The binder covered a patch of β-sheet on a cupin domain-containing protein from Actinomycetes, where aromatic and aliphatic side chains lay among polar and charged ones. All structures here were computed, and each verdict on binding is a prediction drawn from a modelled interface rather than a measurement.

Target sequence: MRIAPGEKVAEHDHPYSEEFIFLASGELRVDLDGEPVSLSAEQSLLVPRNVRHRLTNVGETEALAVFQLSPLAPRPELGHEDTEEGP

Starting 93-residue minibinder: SEEDGKEYFVFSFLVKGKDLKKKLLEIAKEVEEDENAEKFVIMLQNLSKNEPGLIIRAQSEKEVEEQIEELLKEAEKAEDDAYYQIFLLIIRN

The predicted pose of the binder on its target:
Amino acid sequence: MRIAPGEKVAEHDHPYSEEFIFLASGELRVDLDGEPVSLSAEQSLLVPRNVRHRLTNVGETEALAVFQLSPLAPRPELGHEDTEEGP
Amino acid sequence: SEEDGKEYFVFSFLVKGKDLKKKLLEIAKEVEEDENAEKFVIMLQNLSKNEPGLIIRAQSEKEVEEQIEELLKEAEKAEDDAYYQIFLLIIRN
């Protein structure tokens, strides 16, 4: 995902998933339930379930971010069984 | 799929505390055996807690192996029926 200088990703939350965010390049400010956190290149942040977040590109260059939601299948009882999925 | 010529692979694992040590050891082996990886990130969260994860800079193989050793110490204290989530990022050239 590419974020132009000064651009924002709208505030949202994920009730059933954690969100992993990695910043490959650029500078982001991440507001977690209104609490600002700075994210610089090559840093990662984990957003817990039900935490509202907004990302703002506070740098002068395009920001490149990688993110992943987990779990992708929102079930309250997901994970009663271990996952033996290795490479 | 990155413009800088690198590939980014994100894996997530959901495990109970009783299986946490086993999963972390499996990940450590995969990290050690991945000859094409440049850098890694690993994050562990106890899902009984709803706290933000630590901000972690991408790490070399040696650094992430040391982090996994610390996580293994935490796994010794894990409650068997608690749920944990692991994120693993692998960056390859």

A script chose the mutations, making each mutant from the best design so far.

## Mutant 1: L14V, K23V, K39I

Combining L14V in strand 1, K23V in helix 1 and K39I in strand 2 gave a mutant that underperformed the start in silico. Neither design had a dependable placement on the target, so contacts could not explain the difference.

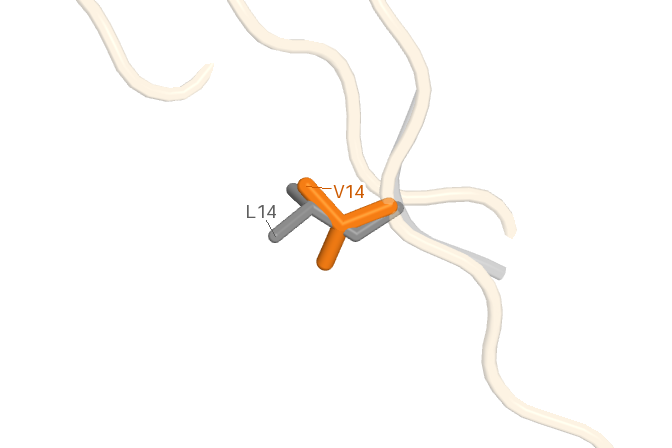
L14V, with the old side chain gray and the new one orange; target residues, blue when present, are too distant to appear. In every panel, a dashed line is a polar contact in that particular model; the discussion ignores those that don't recur across predictions.

## Mutant 2: L89P

L89P, in strand 4, was expected to make a weaker binder than the start. The binding mode remained unresolved. Proline lacks the backbone NH used in strand pairing, so it may have disturbed the binder's own sheet.

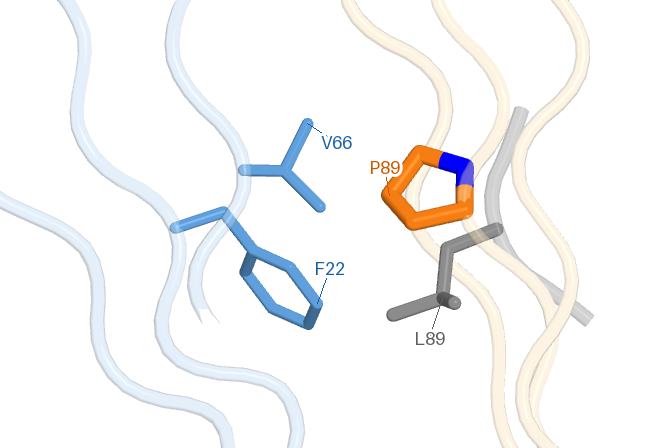
L89P with target F22 and V66.

## Mutant 3: A58P

The loop mutation A58P underperformed in silico, leaving the starting design in place. Again, there was no reliable interface to interpret.

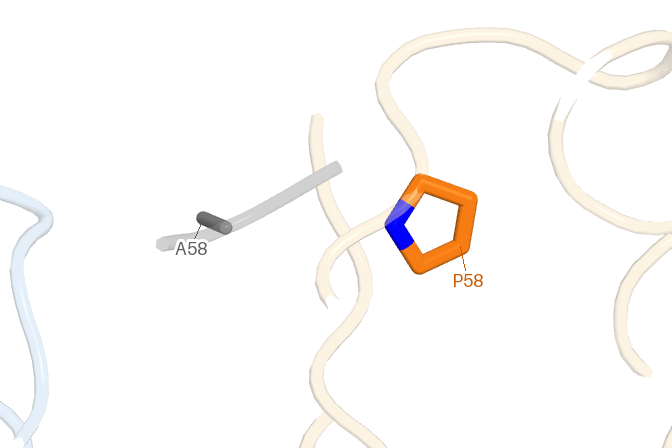
A58P, with no target residue near enough to show.

## Mutant 4: L54F

With L54F in strand 3, the binder outperformed the start in silico, and the mutation was carried forward. A well-defined complex now appeared, in which F54 lay against target L46 and their backbones shared a hydrogen bond. The larger aromatic side chain plausibly helped settle strand 3 alongside the target's strand.

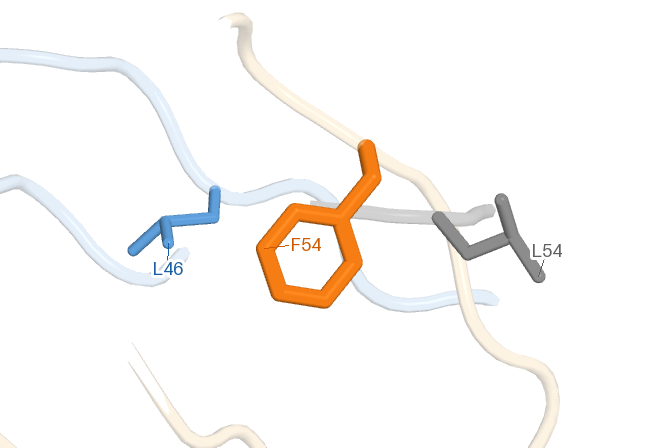
L54F beside target L46.

## Mutant 5: G53P

Adding G53P, in the loop before strand 3, was expected to give a much weaker binder than L54F alone, and this mutant was discarded. The glycine had only grazed target L46 and P48, yet with proline the complex became uncertain. Restricting the loop may have been costly in this particular sequence.

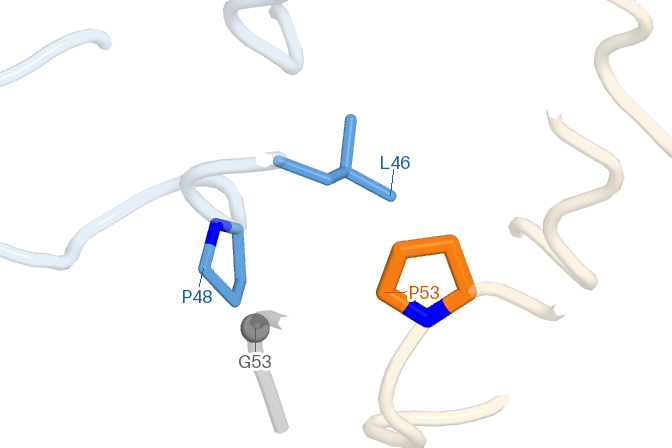
G53P with target L46 and P48.

## Mutant 6: S1F

S1F, at the binder's N-terminus, underperformed the L54F design in silico. The serine had made no lasting contact with the target and the mutant could not be placed reliably, so the cause was unclear.

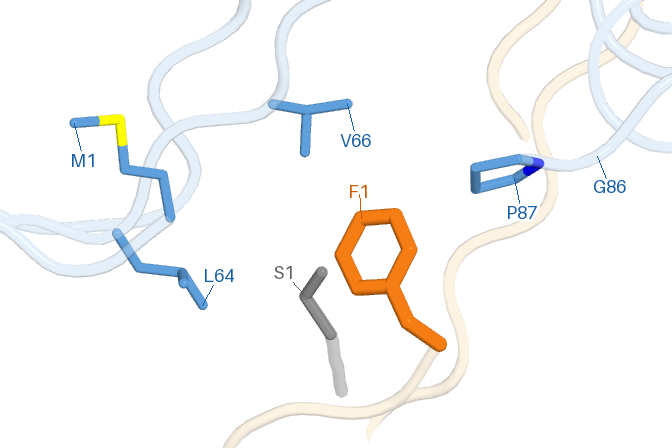
S1F with target M1, L64, V66, G86 and P87.

## Mutant 7: F54Y, I56E, A58Y

Together, F54Y and I56E in strand 3 and A58Y in the following loop heavily underperformed the L54F design in silico. The original residues had formed backbone hydrogen bonds with target L46, S44 and E42, respectively, whereas the mutant had no clear binding mode. Added charge or bulk may have upset this pairing, though no single mutation could be blamed.

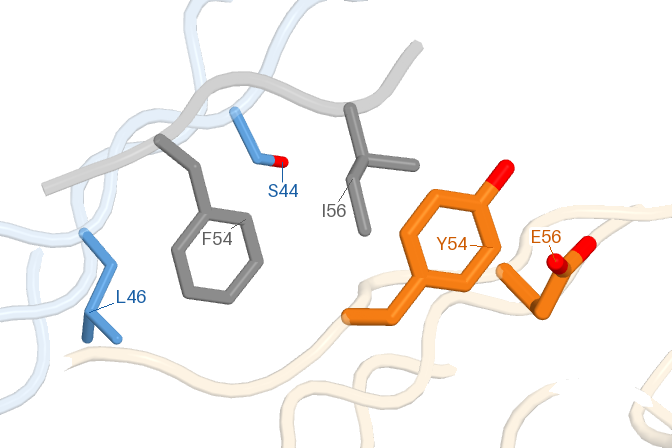
F54Y and I56E with target S44 and L46.

## Mutant 8: Q85R

Q85R, in strand 4, was expected to make a stronger binder and joined L54F in the best design so far. Glutamine had rested against target S70 and hydrogen-bonded to it. Arginine kept the packing and side-chain hydrogen bond, lost the bond to the S70 backbone, and formed a salt bridge with target E18. That attraction probably outweighed both its proximity to the target's positive R49 and the loss of binder Q45's contacts with E18.

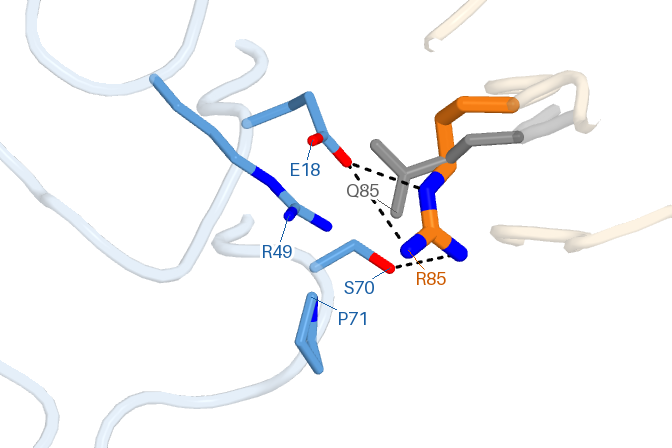
Q85R among target E18, R49, S70 and P71.

## Mutant 9: F87L

The strand 4 mutation F87L underperformed by a wide margin in silico and was dropped. Phenylalanine had spanned target E18, F20, L46 and S70, while leucine reached only F20 and L46. Binder I55 also lost its packing against target L45. Hydrophobicity alone was apparently no substitute for the broad ring.

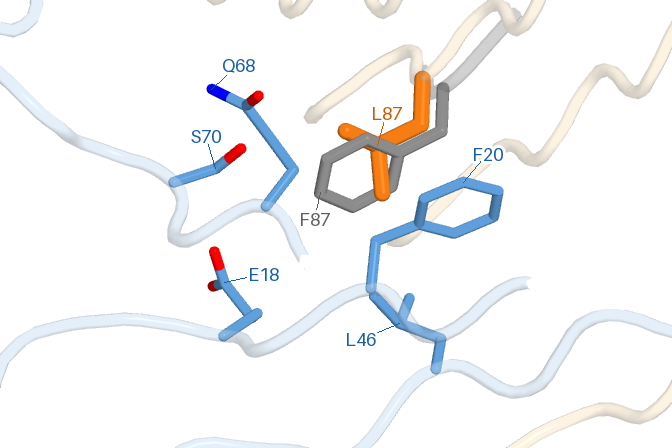
F87L with target E18, F20, L46, Q68 and S70.

## Mutant 10: R85Y

A much weaker binder was expected from R85Y in strand 4, so arginine stayed. Tyrosine lay against target E18, S70 and P71, but the salt bridge to E18 and hydrogen bond to S70 were gone. This suggested that polar interactions mattered more here than additional packing.

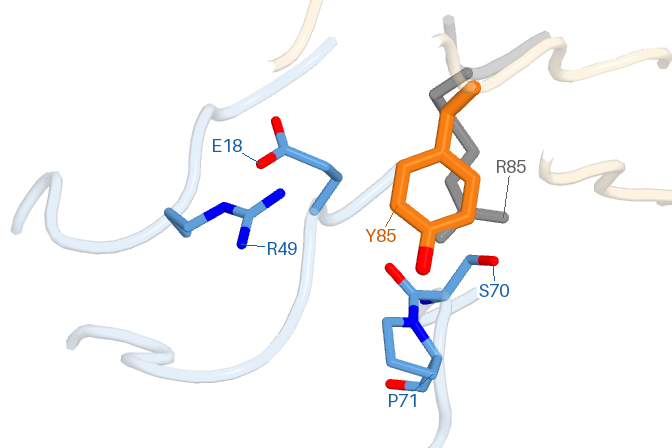
R85Y with target E18, R49, S70 and P71.

## Mutant 11: F11Y

F11Y, in strand 1, underperformed in silico and was not kept. Phenylalanine had no persistent target contact, and tyrosine merely brushed target D82 and T83. Contacts shifted elsewhere, including a loss between binder I55 and target L45, but offered no clear explanation.

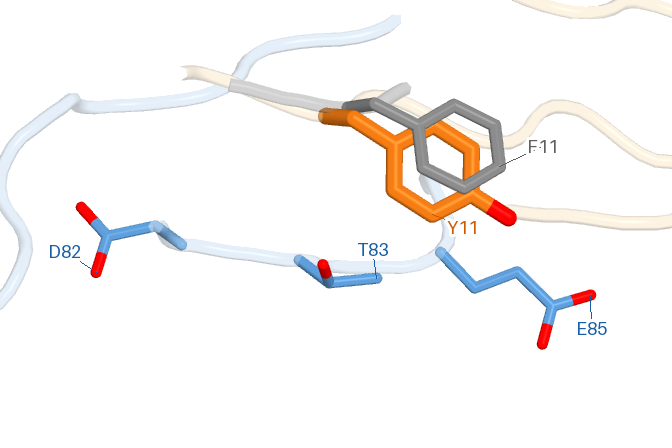
F11Y near target D82, T83 and E85.

## Mutant 12: M43K, I56S, R57E

The mutant carrying M43K in strand 2 with I56S and R57E in strand 3 was expected to be a far weaker binder and was rejected. It no longer docked convincingly. M43 had nestled against target F20, S44, L45 and L46, I56 had paired with the backbone of target S44, and R57 had skimmed target E42 and Q43. Putting lysine on that mostly nonpolar patch was a plausible cost, but it was never tested alone.

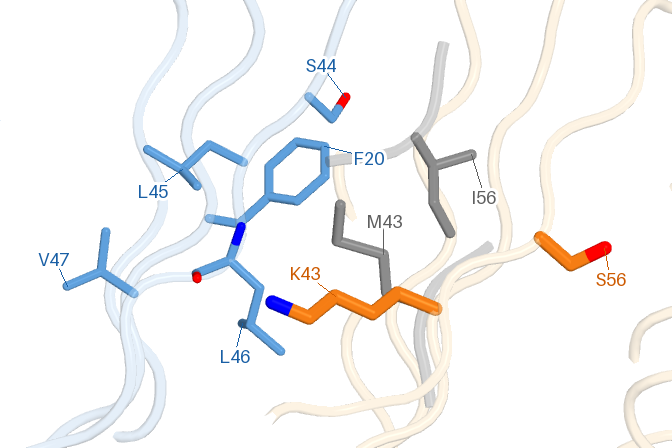
M43K and I56S with target F20, S44, L45, L46 and V47.

## Mutant 13: D4E, G53P, Q59L

The loop mutations D4E, G53P and Q59L together greatly outperformed the best design so far in silico, and all three were carried forward. P53 packed against target L32, P48 and V51, a nonpolar surface suited to its ring, whereas glycine had hardly reached the target. D4E gave up a faint touch on target A24, and position 59 made no regular contact before or after.

The contacts pointed toward proline, but G53P had fared very poorly in mutant 5, without Q85R, D4E or Q59L. Its effect probably depended on the surrounding sequence, and the gain could only be assigned to the combination.

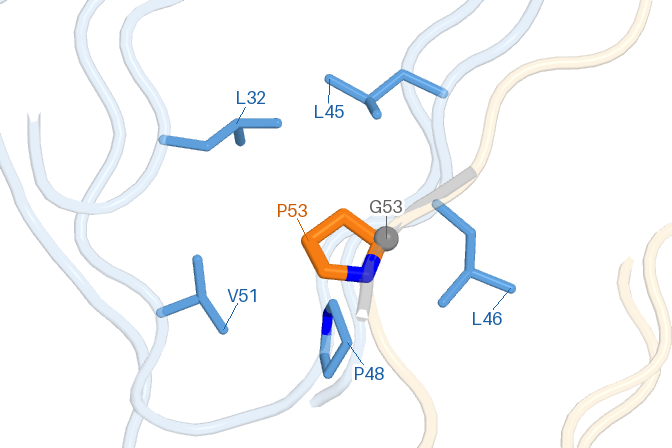
G53P with target L32, L45, L46, P48 and V51.

## Mutant 14: K23A, Q45K, L71Y

K23A in helix 1, Q45K in strand 2 and L71Y in helix 2 underperformed sharply in silico and were discarded. Position 45 touched target L46 with either side chain, and neither helix position engaged the target steadily. Binder P53 lost contact with target V51, but the responsible mutation could not be identified.

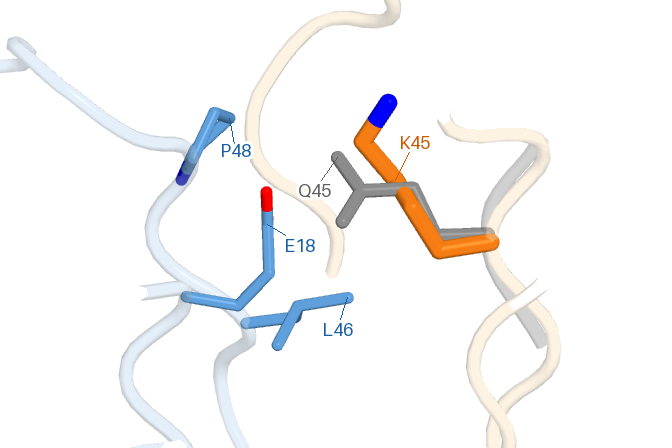
Q45K with target E18, L46 and P48.

## Mutant 15: I56V

I56V, in strand 3, performed about level with the best design so far in silico, so isoleucine remained. Both residues made the backbone hydrogen bond with target S44. Both are also β-branched and favor strands, which probably made the exchange easy to accommodate.

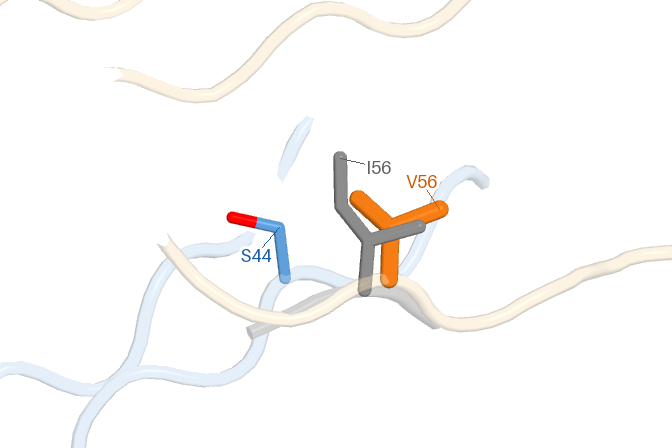
I56V beside target S44.

## Mutant 16: L44F

L44F, in strand 2, was expected to yield a weaker binder and was left out. Neither side chain had a stable target contact. Nearby, binder V41 lost target F22 and gained target S44, hinting at an indirect effect of the extra bulk.

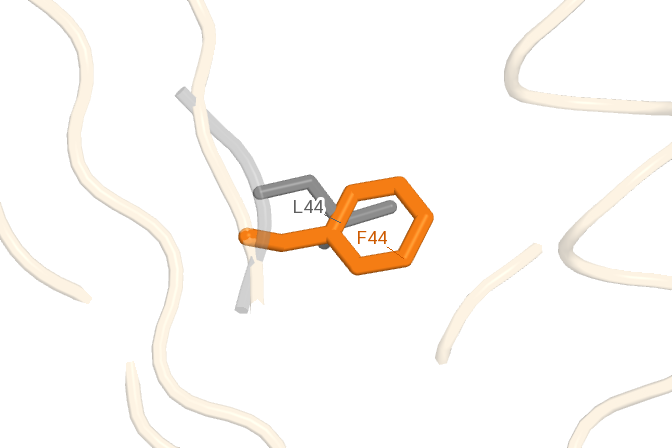
L44F, with no target residue within drawing range.

## Mutant 17: I91M

In strand 4, I91M underperformed in silico and was not retained. Isoleucine had packed against target F22, while methionine only brushed target E42. The branched side chain seemed to cover the aromatic ring better than the flexible one.

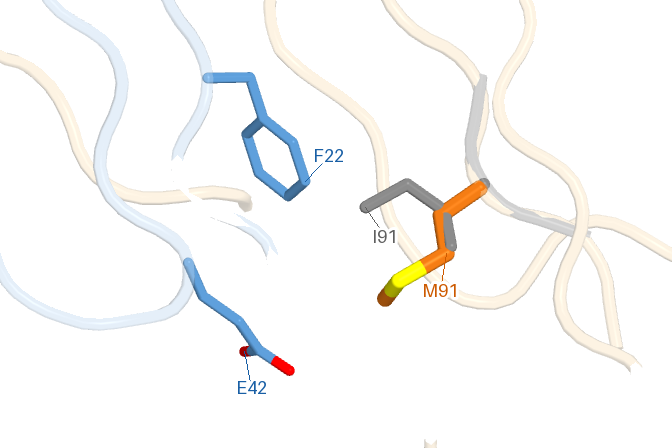
I91M with target F22 and E42.

## The overall best and what the predictions favored

The overall best was mutant 13, carrying D4E, G53P, L54F, Q59L and Q85R. It far outperformed the start in silico and had a confidently predicted interface.

Final sequence: SEEEGKEYFVFSFLVKGKDLKKKLLEIAKEVEEDENAEKFVIMLQNLSKNEPPFIIRALSEKEVEEQIEELLKEAEKAEDDAYYRIFLLIIRN

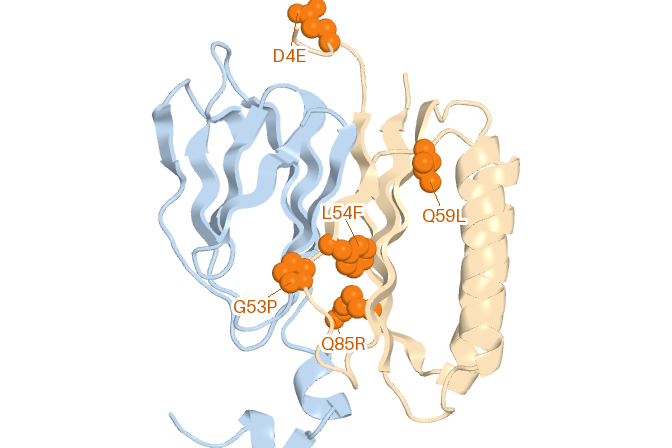
The final complex, with the target pale blue, the binder pale orange and side chains that differ from the start as orange spheres.

The predictions favored a binder that paired its backbone at positions 54, 56 and 58 with target L46, S44 and E42. Phenylalanine suited position 54, and either isoleucine or valine suited 56. Between them, binder I55 packed against target V37, L39, Q43 and L45.

They also favored nonpolar cover over target F20, F22 and L46, supplied by binder Y8, V10, V41, M43, F87, L89 and I91. Single mutations supported an aromatic ring at 87 and a branched side chain at 91. At the polar rim, binder R85 engaged target E18 and S70, while binder K39 formed a salt bridge with target E42. Proline at binder position 53 fitted against target L32, P48 and V51, but was favored only alongside other mutations.

The changes to avoid, by these predictions, were shrinking binder F87, trading R85's charge for an aromatic ring, and adding bulk at binder positions 11 or 44. Less certainly, since those mutations came in groups, the models also disfavored charge at binder positions 43 and 56.